The target was a Rieske domain-containing protein from Actinomycetes.

Target sequence: MLVLSFAVSGAGNCVTVEDMPYVYARSRLGSFVLPARCPHRGGPLHLATVEPDRARLVCPWHERASSVRRALSSGVPVVRNGNRATAVFPHEAGTPHHLTHRPLSADLAGKTLEDRS

Starting nanobody sequence: QLQLVESGGGLVQAGGSMRLSCAASGTLSILGMGWHRQAPGKQRELVARIEGDFTDADDSVKGRFTISRDNTKNTVYLQMNSLKVEDTAVYYCAALVSKSSGYYSTPTLYWGQGTQVTVSS

The structures and outcomes described here all come from computational prediction rather than measurement.

## Variant 1

Asp56Trp had essentially no effect on predicted binding, so the starting design was kept. In the binder's CDR2, Asp56 had packed against target Arg41 and formed a salt bridge with it. Tryptophan kept only the packing, which may have offset the lost charge pair.

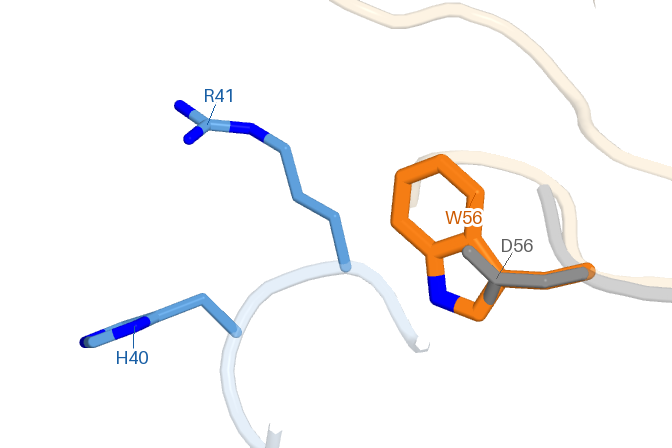
Asp56Trp near target His40 and Arg41, with the old binder overlaid on the new pose (old side chain gray, new one orange, target residues blue). Throughout, dashed lines are the polar contacts of just the one model drawn; the text follows the consensus of the predictions, so the two can differ.

## Variant 2

Swapping in Ser105Val made the nanobody a stronger predicted binder and the best design so far. Both residues at this CDR3 position lay against target Pro103 and formed a backbone hydrogen bond with target Leu104. Binder Glu51 gained a hydrogen bond to target Trp61, while binder Tyr103 met target Ala109 and hydrogen-bonded to target Glu114. Valine favors an extended backbone and may have steadied the loop.

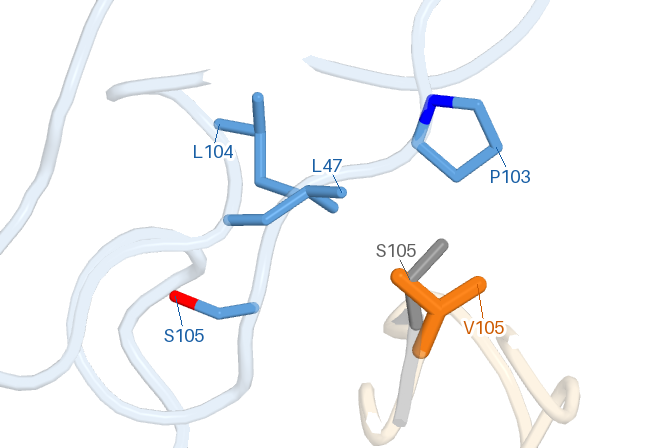
Ser105Val beside target Leu47, Pro103 and Leu104.

## Variant 3

Under Leu96Asp + Tyr103Met + Leu109Gln, predicted affinity fell sharply, and no reliable pose emerged. In CDR3, Leu96 had covered target Pro60 and Trp61, and binder Leu109 had touched the same tryptophan. Polar replacements probably suited this hydrophobic patch poorly, although methionine also removed the group that bonded to target Glu114.

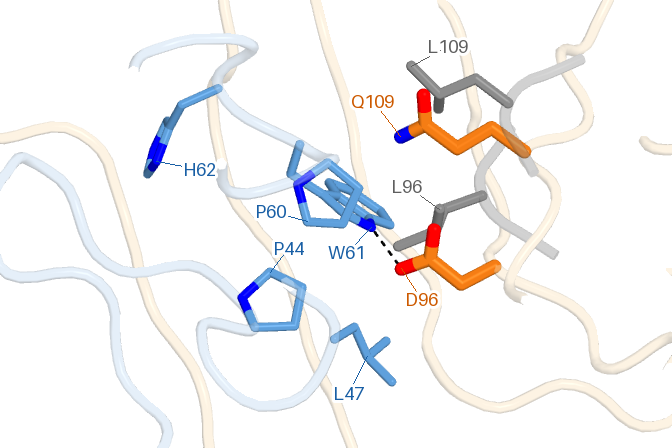
Leu96Asp and Leu109Gln near target Pro60, Trp61 and His62.

## Variant 4

The complex bearing Leu31Tyr + Phe54Val + Ser101Tyr was predicted to be tighter than with the best design so far, and all three mutations were carried forward. In CDR1, Leu31 had only grazed target Leu47, whereas tyrosine rested on both target Pro44 and Leu47. Binder position 54 lost its contact with target Gly42, and binder position 101 had no stable contact before or after. New backbone hydrogen bonds joined binder Val47 to target Arg41 and binder Val105 to target Ala106. The added ring at 31 was a plausible contributor, but was not tested alone.

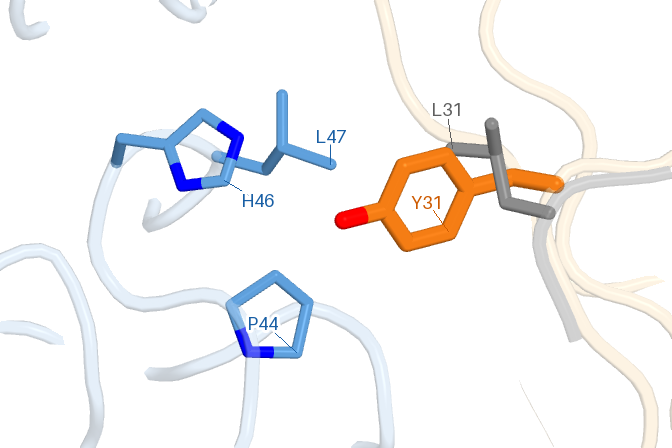
Leu31Tyr beside target Pro44, His46 and Leu47.

## Variant 5

Leu109Phe was strongly unfavorable for predicted binding. This CDR3 residue kept its contact with target Trp61 and added target Pro60, but binder framework residues Leu46 and Val47 lost their backbone hydrogen bonds to target Arg41. The larger ring may have gained local contact by displacing the framework.

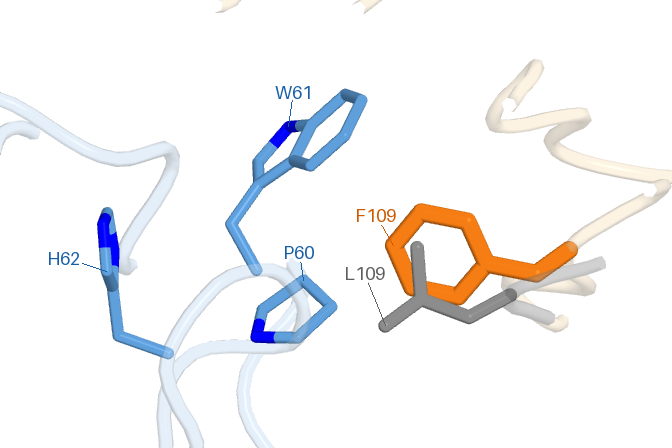
Leu109Phe beside target Pro60, Trp61 and His62.

## Variant 6

Introducing Gly32Tyr + Arg49Leu + Tyr103Lys left a far weaker predicted binder that could not be placed with confidence. In CDR2, Arg49 had hydrogen-bonded to the backbone of target Arg41 and Gly42, which a leucine side chain cannot do. Added bulk at binder position 32, beside target Trp61, and the loss of the ring at binder position 103 could also have contributed.

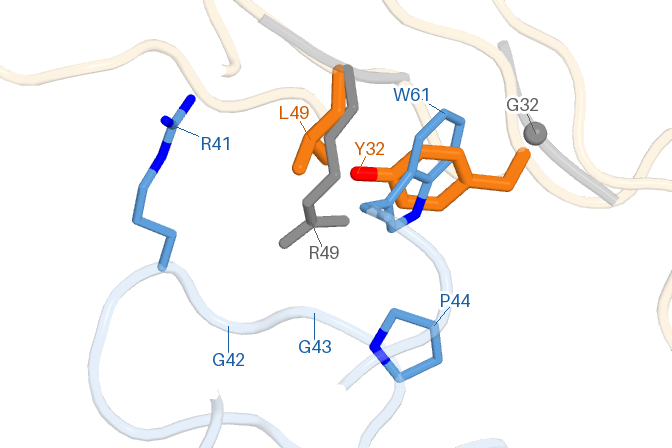
Arg49Leu and Gly32Tyr, overlaid on the earlier design's pose, near target Arg41, Gly42 and Trp61.

## Variant 7

With Tyr31Met + Met33Tyr, both in CDR1, modelled affinity went down. Binder Met31 still touched target Leu47 but gave up target Pro44. Binder Tyr33, like the methionine before it, hardly reached target Trp61, so it apparently offered nothing in return.

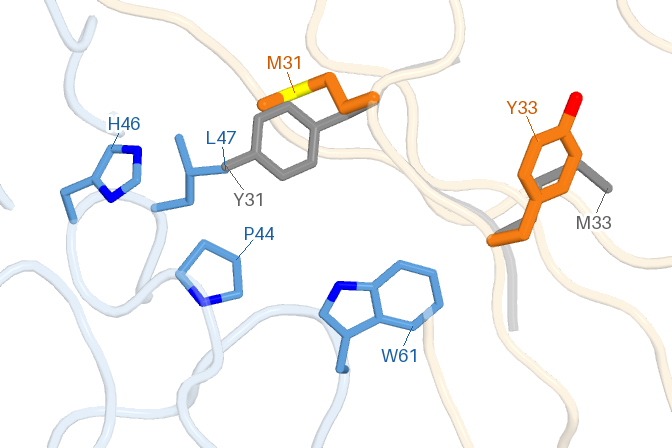
Tyr31Met and Met33Tyr near target Pro44, Leu47 and Trp61.

## Variant 8

Asp58Leu + Ser98Thr gave a complex predicted to be tighter, and this became the best design so far. In CDR2, Leu58 exchanged a salt bridge with target Arg41 for packing against it, while binder Asp56 remained available to pair with the charge. In CDR3, threonine's extra methyl group turned a glancing contact with target Leu47 into a steady one. Either mutation, or both, could explain the gain.

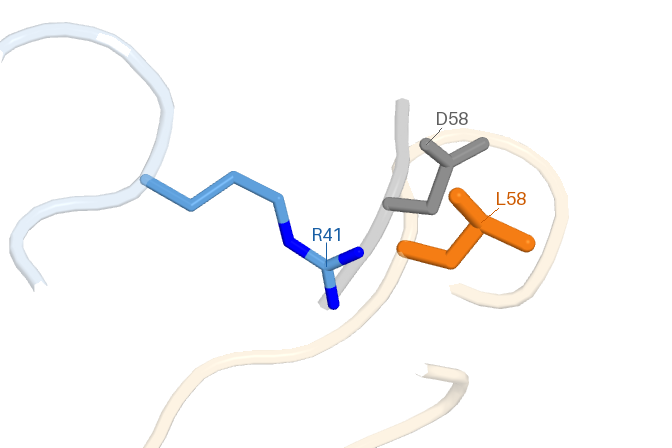
Asp58Leu beside target Arg41.

## Variant 9

Gly32Met was computed to be highly unfavorable. Where the CDR1 glycine had only brushed target Trp61, methionine pressed against both target Trp61 and Pro44. However, binder Tyr31 left target Pro44, the framework lost its hydrogen bonds to target Arg41, and binder Arg49 approached the like-charged target Arg37. The new side chain seemed to fit only by disturbing its surroundings.

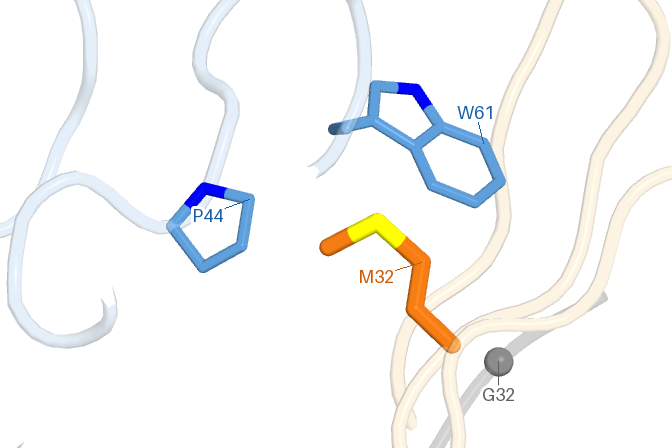
Gly32Met beside target Pro44 and Trp61.

## Variant 10

Swapping in Gly32Ser + Arg49Lys + Leu96Tyr produced a much weaker predicted binder with no dependable pose. Lysine kept the charge of binder Arg49 but lacked the branched group that had bonded to the target backbone. All three original residues bordered target Trp61, so crowding there was another possible cause.

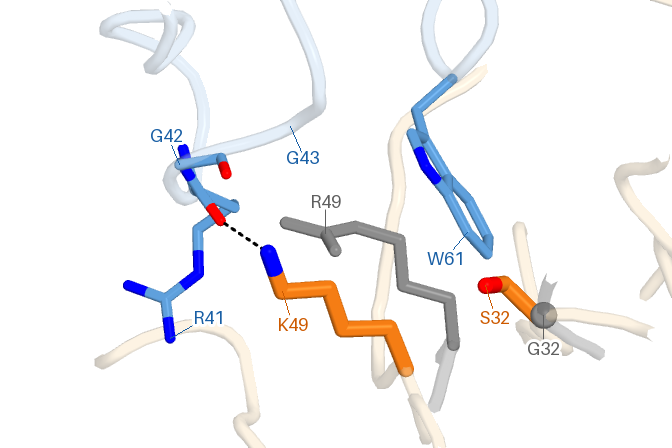
Arg49Lys and Gly32Ser near target Arg41, Gly42 and Trp61.

## Variant 11

Under Gly34Tyr + Leu96Ile + Tyr104Gln, expected affinity dropped steeply and the pose shifted. Tyr34 in CDR1 settled on target Trp61, which glycine had scarcely touched, while binder Ile96 left that tryptophan and picked up target Pro44 and Leu47. Gln104 in CDR3 kept target Ala106 but lost target Lys111, and binder Leu46 let go of target Arg41. The new contacts apparently could not replace the original arrangement.

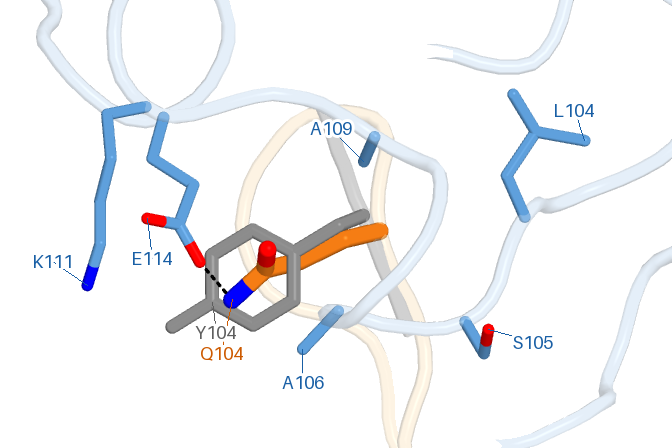
Tyr104Gln near target Ala106, Ala109 and Lys111.

## Variant 12

The complex bearing Leu58Trp + Tyr104Met was predicted to be far looser than with the best design so far. Binder Trp58 still leaned on target Arg41, while binder Met104 traded target Lys111 for target Ala109. Neighboring binder Tyr103 lost its hydrogen bond to target Glu114, suggesting that the ring at 104 had helped position it.

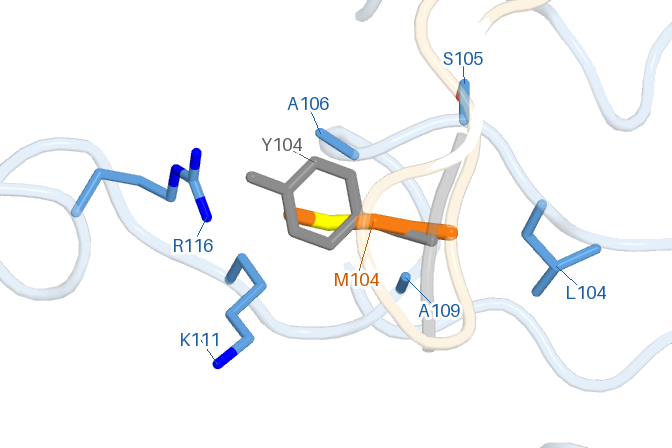
Tyr104Met near target Ala106, Ala109 and Lys111.

## Variant 13

Tyr31Asn + Leu96Gly + Val105Asp was very unfavorable in the prediction and yielded no trustworthy pose. The original side chains had together covered target Pro44, Leu47, Pro60, Trp61 and Pro103. Polar residues and a glycine probably left too much of that nonpolar surface without a partner.

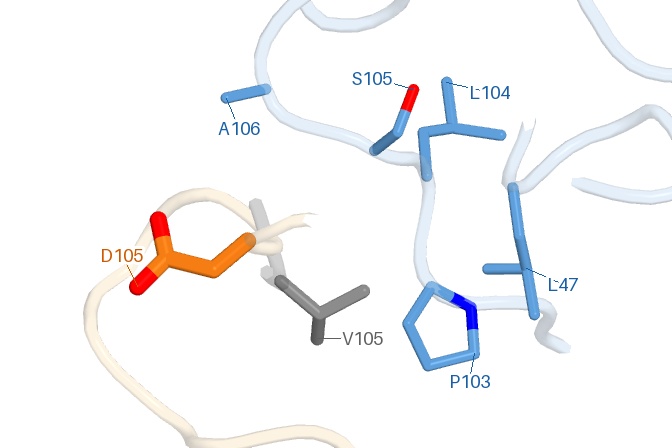
Val105Asp near target Pro103, Leu104 and Ala106.

## Variant 14

Introducing Gly32Ser + Tyr103His + Tyr104Phe made the nanobody a far weaker predicted binder. Binder Ser32 gained a hydrogen bond to target Trp61 as binder Glu51 lost its own. Binder His103 only skimmed target Ala109 and Glu114, without tyrosine's hydrogen bond. Binder Phe104 preserved the contacts with target Ala106 and Lys111, making the other two mutations the likelier causes.

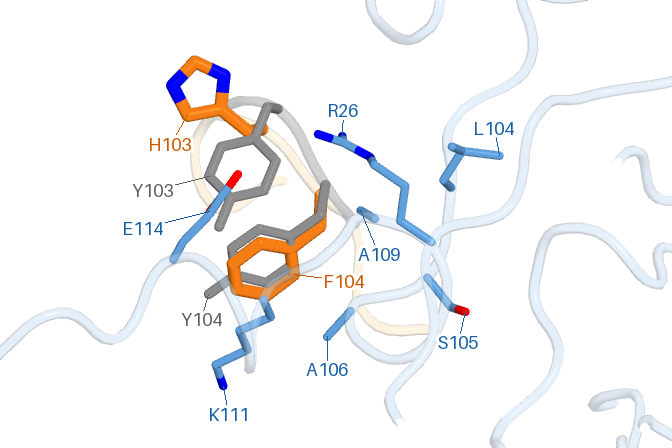
Tyr104Phe and Tyr103His near target Ala106, Ala109, Lys111 and Glu114.

## Variant 15

With Tyr103Lys + Val105Leu, computed affinity declined. Despite its positive charge, binder Lys103 did not pair with target Glu114, and it lost tyrosine's packing on target Ala109 and Lys111. Binder Leu105 lost the backbone bond to target Ala106. It reached target Leu47, but binder Thr98 and Pro107 lost that contact, perhaps displaced by the longer side chain.

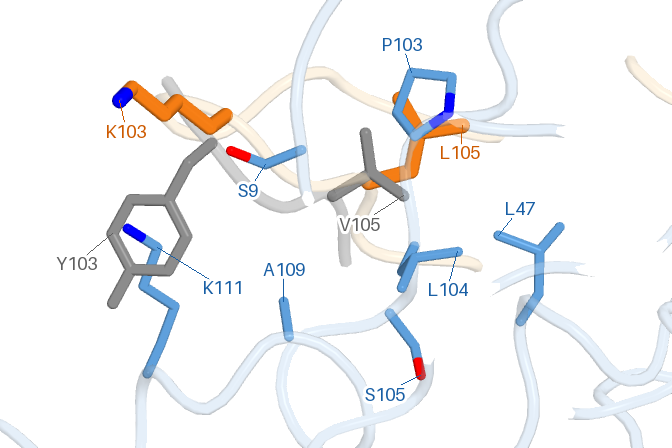
Val105Leu and Tyr103Lys near target Leu47, Pro103, Ala109 and Lys111.

## Variant 16

The Ala57Tyr complex was predicted to be about as tight as with the best design so far, and the mutation was not kept. Neither residue at this CDR2 position did more than graze target Arg41, so the ring seemed to find no partner. Elsewhere, binder Leu109 gained target His62 while binder His36 lost target Trp61.

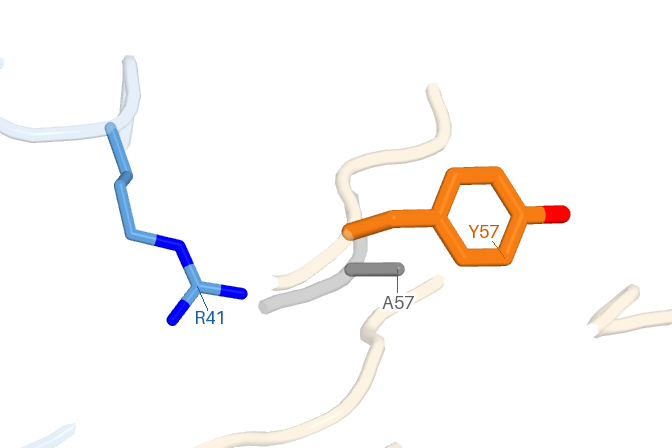
Ala57Tyr near target Arg41.

## Variant 17

Tyr104Gln alone was unfavorable for predicted binding. Glutamine again kept target Ala106 and lost target Lys111. Binder Tyr103 also lost its hold on target Ala109 and Glu114, and binder Thr98 left target Leu47. This supported the idea that the ring at 104 helped organize CDR3.

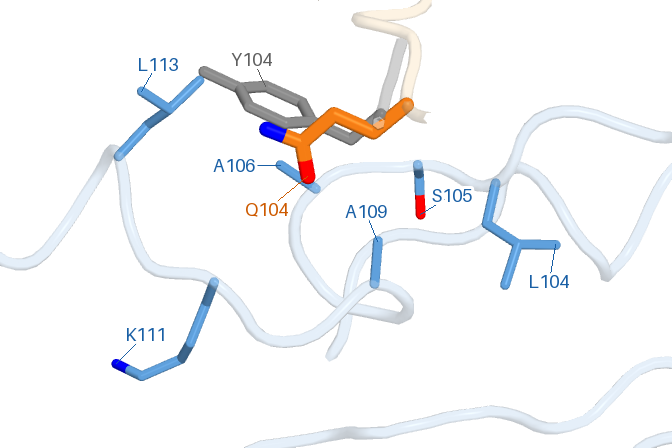
Tyr104Gln beside target Ala106, Ala109 and Lys111.

## Variant 18

Swapping in Tyr31Phe left an about equally good predicted binder, so tyrosine stayed. Both rings lay against target Pro44 and Leu47, implying that the hydroxyl contributed little.

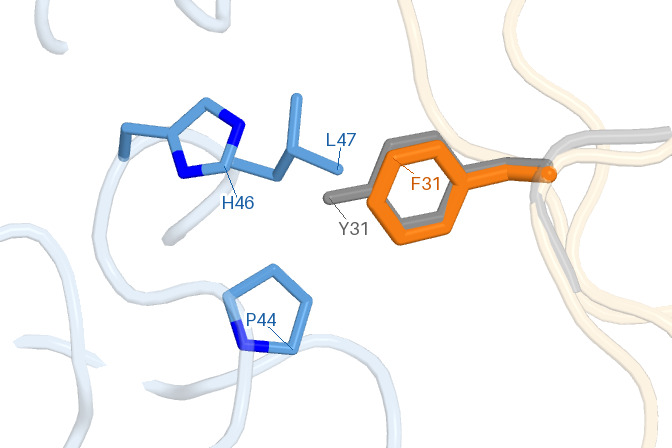
Tyr31Phe beside target Pro44, His46 and Leu47.

## Variant 19

Under Tyr31Met + Ala57Arg, predicted affinity went down. Binder Met31 retained both target Pro44 and Leu47 this time, and binder position 57 remained at the fringe of target Arg41. The contacts did not explain the decline, although the missing ring or the added positive charge might have mattered.

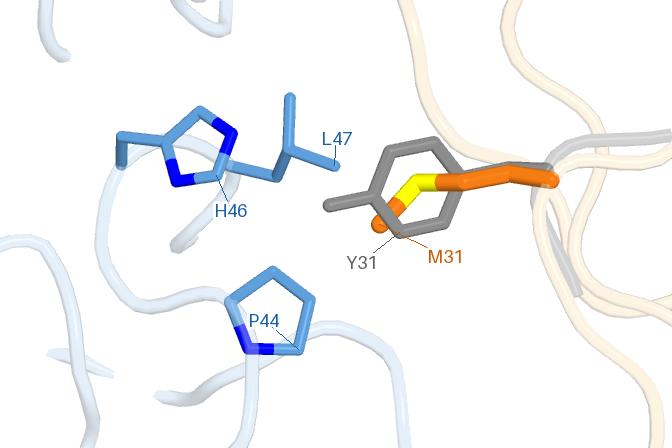
Tyr31Met beside target Pro44, His46 and Leu47.

## The design and its interface

The best design overall was variant 8, carrying Leu31Tyr + Phe54Val + Asp58Leu + Ser98Thr + Ser101Tyr + Ser105Val. It had a confidently modelled interface and was predicted to bind far better than the starting nanobody.

Final sequence: QLQLVESGGGLVQAGGSMRLSCAASGTLSIYGMGWHRQAPGKQRELVARIEGDVTDALDSVKGRFTISRDNTKNTVYLQMNSLKVEDTAVYYCAALVTKSYGYYVTPTLYWGQGTQVTVSS

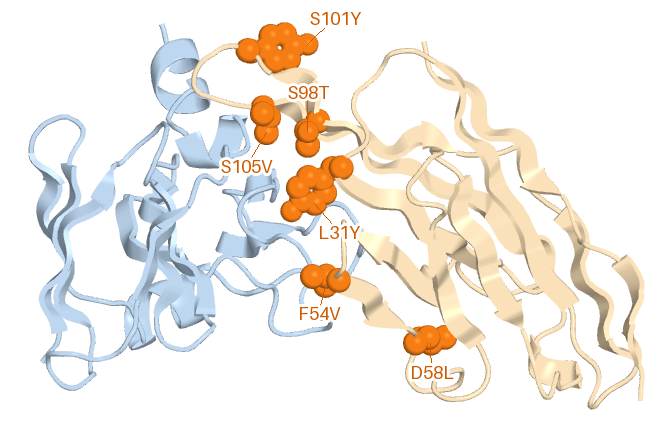
The final complex, with the target pale blue, the binder pale orange and side chains that differ from the start as orange spheres.

The predictions favored a binder that covered target Pro60 and Trp61 with moderately sized hydrophobic side chains, its Leu96 and Leu109, and kept glycine at position 32. Target Pro44 and Leu47 were best served by an aromatic ring at binder position 31, with Thr98 alongside. Around target Arg41, the favored binder made hydrogen bonds through Arg49 and the backbone of Leu46 and Val47, with packing from Leu58 and a replaceable salt bridge from Asp56. In CDR3, Val105 paired with the target backbone, while Tyr103 and Tyr104 engaged the helical target residues from Ala106 to Glu114.

The predictions disfavored extra bulk at binder positions 32 and 109 and the loss of the ring at 104. Every variant that replaced binder Arg49, Leu96 or Tyr103 also fared worse, although none of those mutations was tested alone. New contacts generally did not pay when they came at the cost of the existing hydrogen bonds to target Arg41 or Glu114.